The starting design was a nanobody (VHH) of 117 residues, modelled against an HMG box domain-containing protein from Oikopleura dioica.

Target sequence, possibly a single domain of the protein: MGRAKKDPNAPKRPQTAFFLFAADNRADAKKCLPEGSRVSEVAKKLGVMWKEVDAKTKEKYQSQAEENKAKYAEEMEAYRNSQAVTANDSE

Starting nanobody: QVQLVESGGGLVQAGGSLRLSCAASGIDFSKYILAWYRQDPGKQRALVARISINGNAVYDDSVKGRFTISRDNAKNTVHLQMNSLKPEDTAVYYCNALDLSTIRFYWGQGTQVTVSS

Predicted complex (target, then binder):
């Protein structure tokens, strides 16, 4: 899928493994930083934490991300089929 | 041209076993997430089992402990060992490969599994 236009009814892109890790670990990352640290500094700390996380934990988030991609592929297949039916109806 | 071909389906008595196989041409399975789906008449295809590139497997609750998905990247195949089969396992089973770059599926043609009581 190249540069297709955004359709608000299209399924949303699945979250990456790092994003899933970050959601679970944002509070811990903030504890390592001064109060009021910027979002960019928290993201940088999360990036460091992600690089250092043990292999089992990394595989957990990678597996979750893979499952989310499969669900997205299912949703996109259904979405594309509904668009094809709509296009035919509009002839 | 990508082609997935299932085999190993058929008629079996309840309590029996089948081993489904899927061979691929046109793609290298080692780079794909692989799965088996089932389809009942008039229903959407439903996940039965999925195996990650690293070999981690997940299963639908109804088949846990009875079915085992495995991959053989050297032979470019994926398998579903189906044990303790029940009449409700009767369905068309499809081989599936997920392209991680496009996030799209490749599908096989399907193989019928029929479990008689």
């Amino acid at each position: 899928m190249g540069r297709a236009k955004k359709d608000p009814n299209a399924p949303k892109r699945p979250q990456t493994a790092f994003f899933l890790f970050a959601a679970d670990n944002r509070a811990d990352a903030k504890k390592c930083l001064p109060e009021g640290s910027r979002v960019s500094e928290v993201a940088k700390k999360l990036g460091v934490m992600w690089k250092e996380v043990d292999a089992k934990t990394k595989e957990k988030y990678q597996s979750q991300a893979e499952e989310n991609k499969a669900k997205y592929a299912e949703e996109m297949e259904a979405y594309r089929n509904s668009q094809a039916v709509t296009a035919n109806d509009s002839e | 041209q990508v082609q997935l071909v299932e085999s190993g389906g058929g008629l079996v008595q309840a309590g029996g076993s089948l081993r489904l196989s899927c061979a691929a041409s046109g793609i290298d399975f080692s780079k794909y997430i692989l799965a088996w789906y089932r389809q009942d008449p008039g229903k959407q295809r439903a996940l039965v089992a999925r195996i990650s590139i690293n070999g981690n497997a997940v299963y639908d609750d109804s088949v846990k402990g009875r079915f085992t998905i495995s991959r053989d990247n050297a032979k470019n195949t994926v398998h579903l060992q189906m044990n303790s089969l029940k009449p409700e396992d009767t369905a068309v089973y499809y081989c599936n490969a997920l392209d991680l770059s496009t996030i799209r599926f490749y599908w096989g043609q399907g193989t019928q599994v029929t479990v008689s009581s």

The nanobody lay along a helical stretch of the target rich in glutamate. Its I33 in CDR1 rested against target E66, while R50 in CDR2 formed a salt bridge with E74. From CDR3, L98, I103 and F105 covered target K69, A70, Y72, A73 and E74, and R104 lay against the similarly charged R80. The framework residues Y37 and W107 hydrogen-bonded to target E74 and E77, respectively.

Nothing was measured: all structures and outcomes here are computational predictions. Residues are numbered sequentially along each chain, not by an antibody scheme. All substitutions are in the nanobody, and each variant is compared with its parent, the best design up to that point.

## Variant 1: R50S

R50S in CDR2 sharply decreased predicted affinity. The arginine had paired with target E74, and with serine the model could no longer place the nanobody reliably. The starting design probably depended on this positive charge facing an acidic surface.

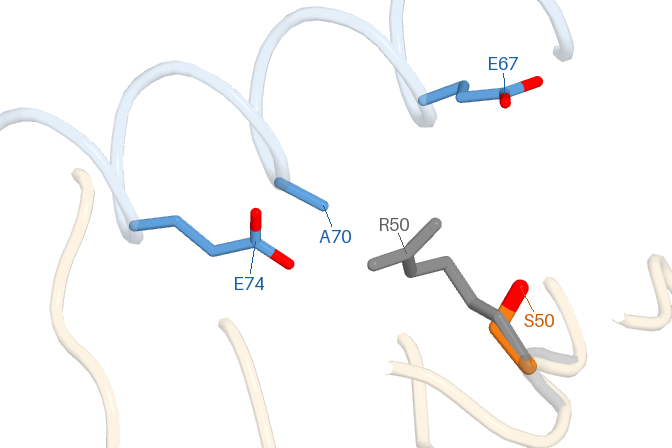
R50S laid onto the parent's pose near target E67, A70 and E74, with the old side chain gray, the new one orange and target residues blue. Throughout, dashed lines are the polar contacts of just the one model drawn; the text follows the consensus of the predictions, so the two can differ.

## Variant 2: R50S/N56Y

Predicted affinity also fell steeply with R50S/N56Y. Binder N56, in CDR2, had only grazed target E59 and S63. A tyrosine there offered more surface, but with the R50 salt bridge removed, no dependable binding mode emerged.

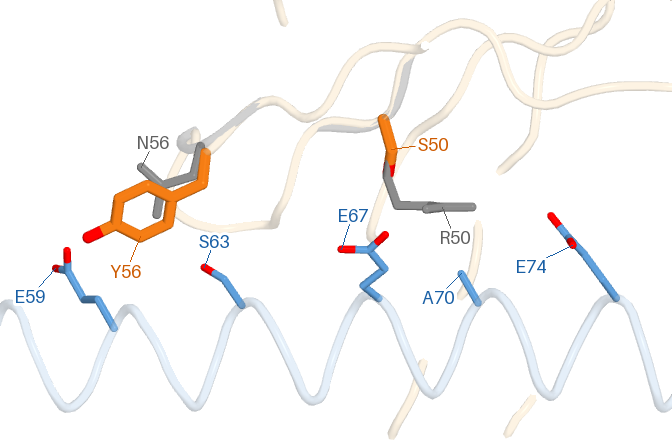
R50S/N56Y laid onto the parent's pose, with target E59, S63, E67, A70 and E74.

## Variant 3: N54F/N56Y

The CDR2 pair N54F/N56Y increased predicted affinity. Both asparagines had been at the fringe of contact, whereas F54 lay against target E59, Q62 and E66, and Y56 against E59 and S63. Binder S52 gained a hydrogen bond to S63 and R50 settled against E67, although CDR3 lost some contact with K69 and A70. The rings probably helped by covering the carbon-rich parts of polar side chains. This variant became the parent.

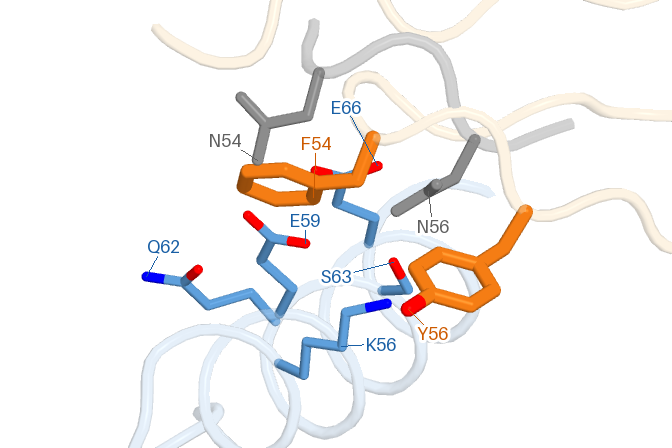
N54F/N56Y beside target K56, E59, Q62, S63 and E66.

## Variant 4: F54N/V58Q

With F54N/V58Q, predicted affinity decreased. Binder Q58 made a new hydrogen bond to target E67, but the restored N54 hardly reached Q62, and neighbouring I53 lost its packing and backbone hydrogen bond with E66. Losing the ring is a plausible cause, though the two CDR2 changes were not separated.

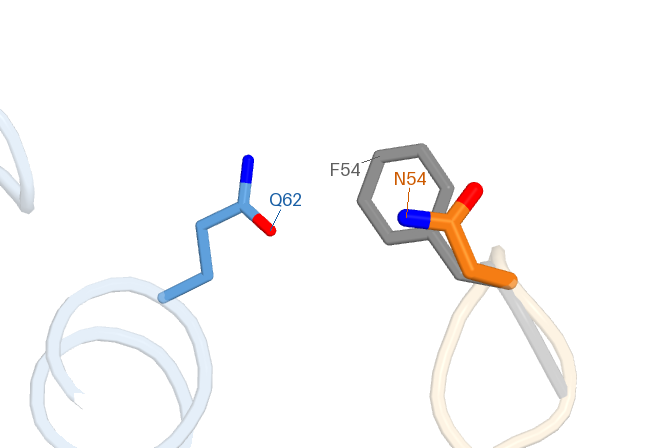
F54N near target Q62, with the old binder laid onto the new pose.

## Variant 5: I33H

I33H in CDR1 brought a large decrease in predicted affinity. The isoleucine had leaned on target E66, and the histidine variant had no trustworthy pose. A rigid, mostly uncharged ring may have suited this acidic spot poorly.

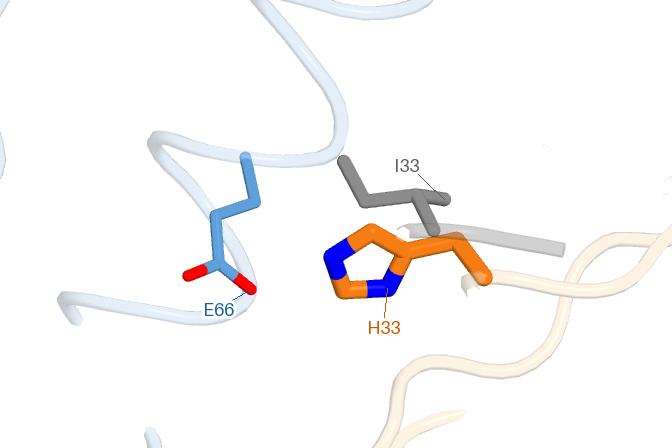
I33H next to target E66.

## Variant 6: F54I/F105L

Predicted affinity dropped far below the parent's with F54I/F105L. Binder F54 had covered target E59, Q62 and E66, and F105 in CDR3 had covered A73 and E74. Exchanging both rings for smaller aliphatic groups left the complex uncertain, and the damage could not be assigned to either alone.

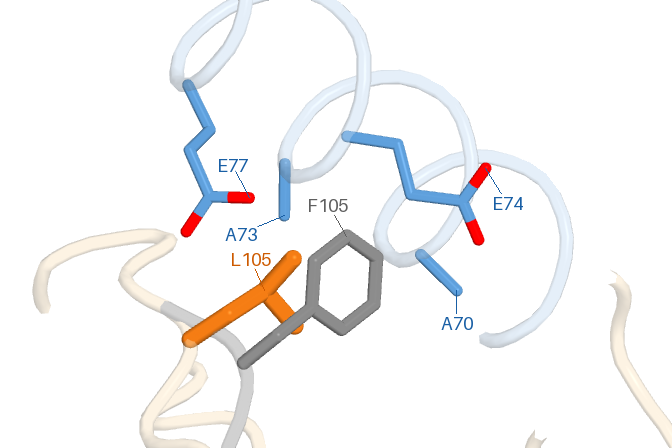
F105L with target A70, A73, E74 and E77.

## Variant 7: R50E

The charge reversal R50E greatly decreased predicted affinity. In this parent, R50 touched target A70 and formed salt bridges with E67 and E74. Glutamate would be expected to repel those same acids, and the model found no convincing arrangement.

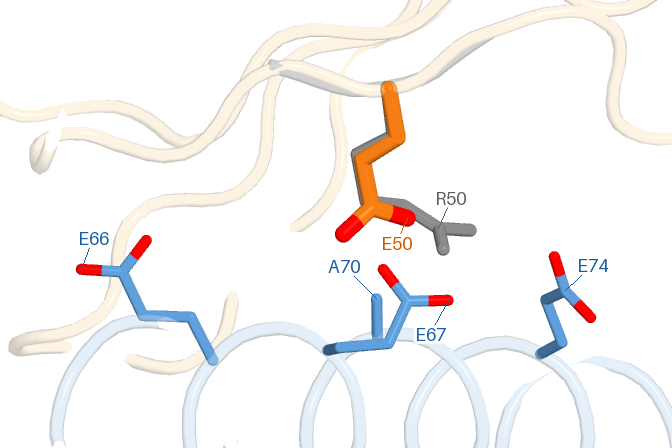
R50E laid onto the parent's pose, facing target E66, E67, A70 and E74.

## Variant 8: I33R

Predicted affinity increased with I33R. The arginine kept the contact with target E66, extended to A70 and formed a salt bridge with E67. Unlike histidine, it combined a long, flexible stem with a dependable positive charge, which probably suited this site.

Binder Y56 gained a hydrogen bond to target E59, and L100 a backbone hydrogen bond to K69. Meanwhile S52 lost its bond to S63, and R50 let go of A70 and E74 while remaining paired with E67. I33R was carried forward with N54F/N56Y.

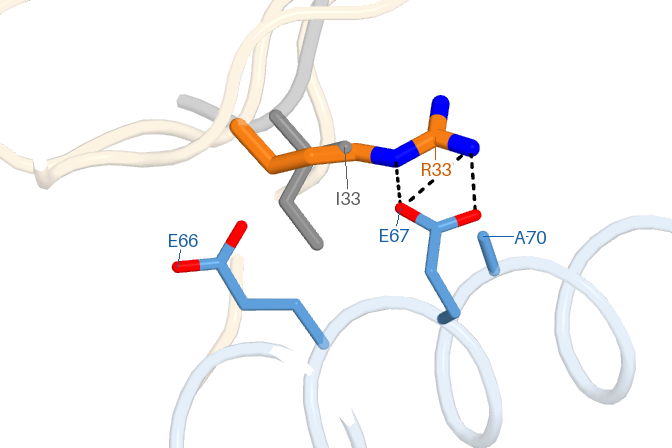
I33R among target E66, E67 and A70.

## Variant 9: T102I

T102I in CDR3 caused a steep fall in predicted affinity. The threonine had made no lasting contact with the target, yet its replacement left the nanobody without a reliable placement. The contacts did not explain this; an effect on loop shape is one possibility.

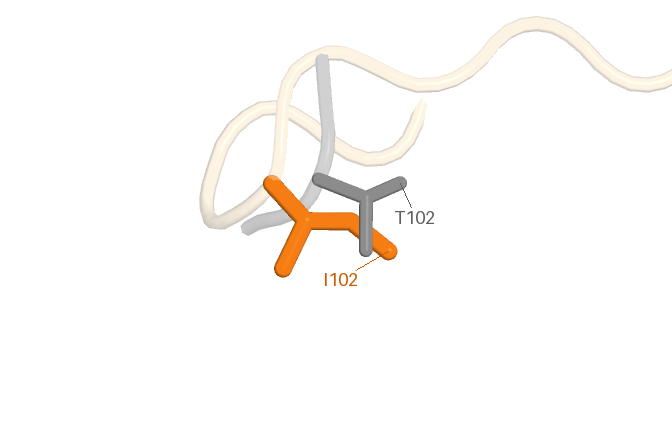
T102I laid onto the parent's pose, with no target residue close enough to draw.

## Variant 10: L98F

With L98F in CDR3, predicted affinity decreased greatly. The ring retained the leucine's contacts with target K69 and A70 and added A73, while binder R50 gained hydrogen bonds to S63. However, I103 came away from target P14 and Y72, and Y56 lost its bond to E59. The bulkier residue may have pushed the rest of CDR3 out of position.

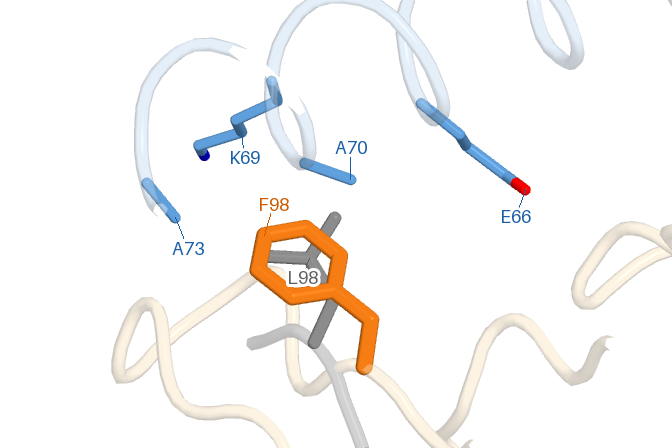
L98F near target E66, K69, A70 and A73.

## Variant 11: F54Y

F54Y decreased predicted affinity. Tyrosine still lay against target E59 and Q62 and added a hydrogen bond to Q62, but the bonds from binder Y56 to E59 and from W107 to E77 disappeared. Accommodating the hydroxyl may have shifted the nanobody at a cost elsewhere.

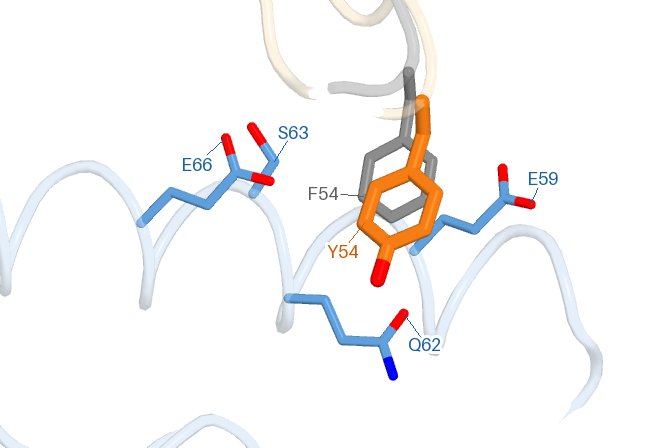
F54Y beside target E59, Q62, S63 and E66.

## Variant 12: R50S

R50S, made this time on I33R/N54F/N56Y, greatly increased predicted affinity. Serine replaced the arginine's salt bridge to target E67 with a hydrogen bond. Binder S52 regained its bond to S63, and Y56 reached K60 while giving up its bond to E59.

The same substitution had been very damaging in the starting design. The likely difference was that R33 now supplied a positive charge at E67, so R50 had become redundant and perhaps crowded it. This variant became the parent.

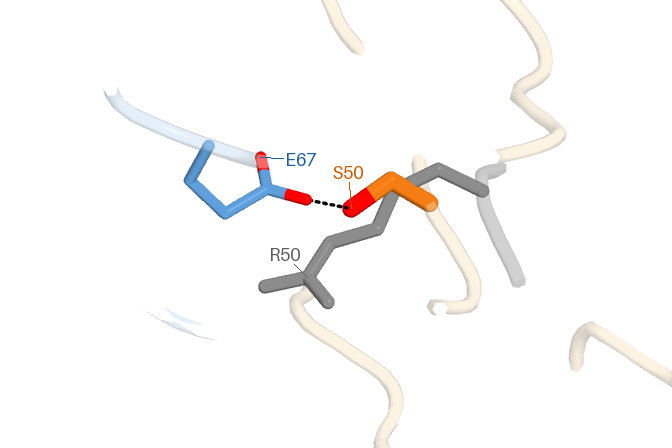
R50S facing target E67.

## Variant 13: F54I/R104Y

Predicted affinity went down with F54I/R104Y. Binder I54 touched target E59 but not Q62, and Y56 slipped off K60. In CDR3, Y104 removed the positive charge near target R80 but made no persistent contact of its own. Any relief from repulsion apparently did not offset the lost packing.

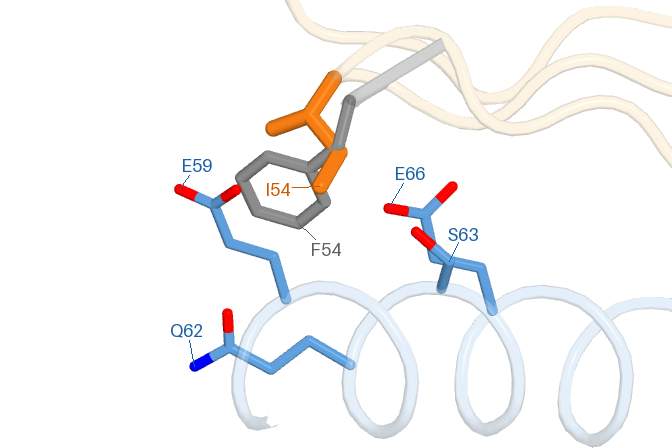
F54I with target E59, Q62, S63 and E66.

## Variant 14: F54T

F54T lowered predicted affinity. Threonine kept contact with target E59 but lost Q62, while binder S52 lost its hydrogen bond to S63 and Y56 its packing against E59. The small side chain seemed to leave neighbouring CDR2 residues less well seated.

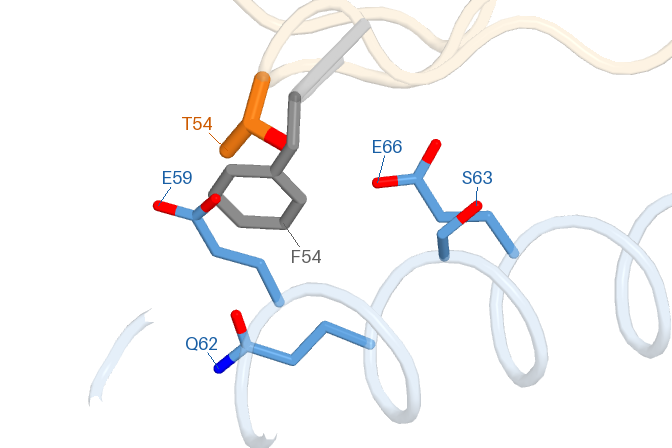
F54T near target E59, Q62, S63 and E66.

## Variant 15: F54L

A decrease in predicted affinity also followed F54L. Leucine touched target E59 and missed Q62, with no other contacts changing. This suggested that hydrophobicity alone was insufficient and that the reach of the flat ring mattered.

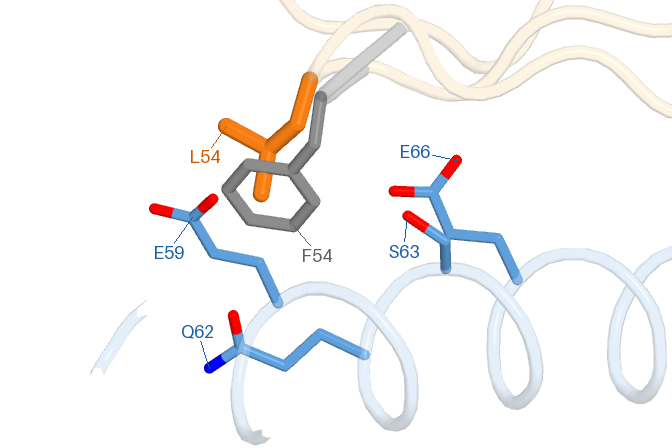
F54L alongside target E59, Q62, S63 and E66.

## Variant 16: I103R/F105Y

The CDR3 pair I103R/F105Y sharply reduced predicted affinity. Binder I103 had rested on target K69, Y72 and A73, and F105 on A70, A73, E74 and E77. The variant could not be positioned with certainty. A positive charge near K69 or a hydroxyl over the alanines could each have been responsible.

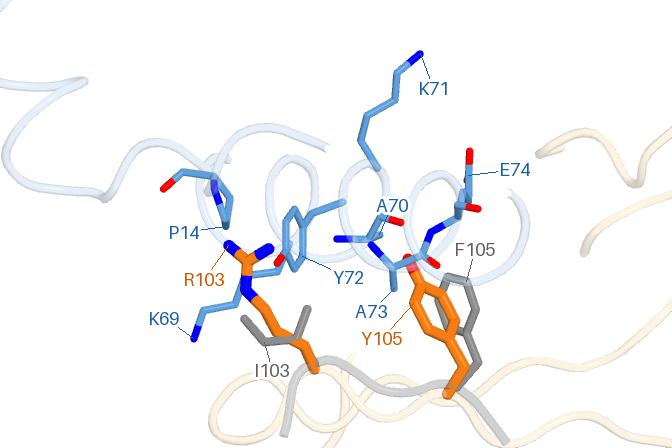
I103R/F105Y laid onto the parent's pose, with target P14, K69, A70, K71, Y72, A73 and E74.

## Variant 17: F105W

Predicted affinity decreased with F105W. Tryptophan still covered target A70, A73 and E74, but it lost E77, and binder W107 lost its hydrogen bond to that residue. Although L100 gained contact with K69, the larger ring appeared to disturb the interface around E77.

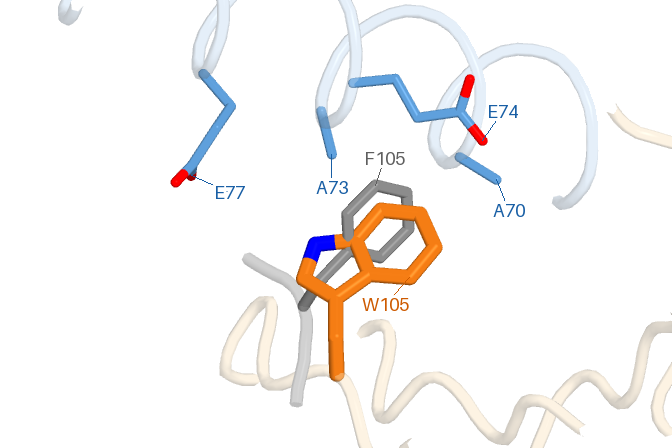
F105W against target A70, A73, E74 and E77.

## Variant 18: R104K

R104K left predicted affinity essentially unchanged. Lysine no longer rested against target R80 but kept a positive charge nearby, suggesting that the arginine's packing had contributed little. The parent was retained.

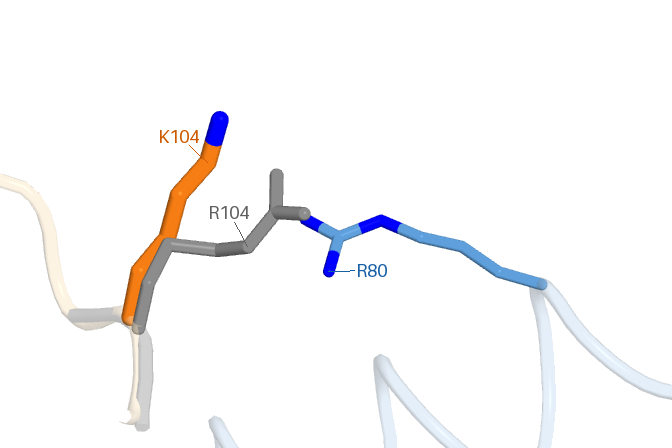
R104K near target R80.

## The final design and what the target favors

The best design was variant 12, I33R/R50S/N54F/N56Y. Its predicted affinity was far above that of the start, and its interface was modelled with confidence.

Final nanobody: QVQLVESGGGLVQAGGSLRLSCAASGIDFSKYRLAWYRQDPGKQRALVASISIFGYAVYDDSVKGRFTISRDNAKNTVHLQMNSLKPEDTAVYYCNALDLSTIRFYWGQGTQVTVSS

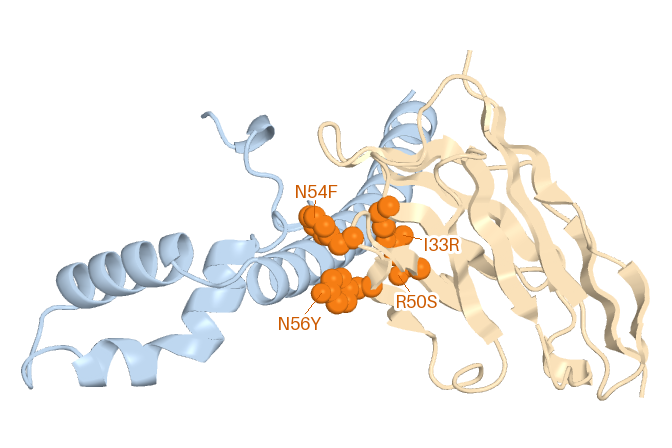
The final complex, with the target pale blue, the nanobody pale orange and the side chains that differ from the start as orange spheres.

The predictions favor a binder that follows the target's helical face from E59 to R80 and places a positive charge at its acidic centre. The best arrangement was binder R33 lying across target E66 and A70 and pairing with E67, supported by a small, polar S50. Serine was favored only once R33 was present, so these positions should be designed together. Histidine at 33 and glutamate at 50 were strongly disfavored.

Around target E59, K60, Q62 and S63, the predictions favor aromatic cover from binder F54 and Y56, with S52 bonding to S63. Phenylalanine outperformed tyrosine, leucine and threonine at 54.

Over target K69, A70, Y72 and A73, they favor the original hydrophobic L98, I103 and F105, flanked by hydrogen bonds from binder Y37 to E74 and W107 to E77. Binder position 104 accepted lysine as readily as arginine. The changes to avoid are greater bulk at 98 or 105, the I103R/F105Y combination, and isoleucine at 102, even though T102 had no steady contact with the target.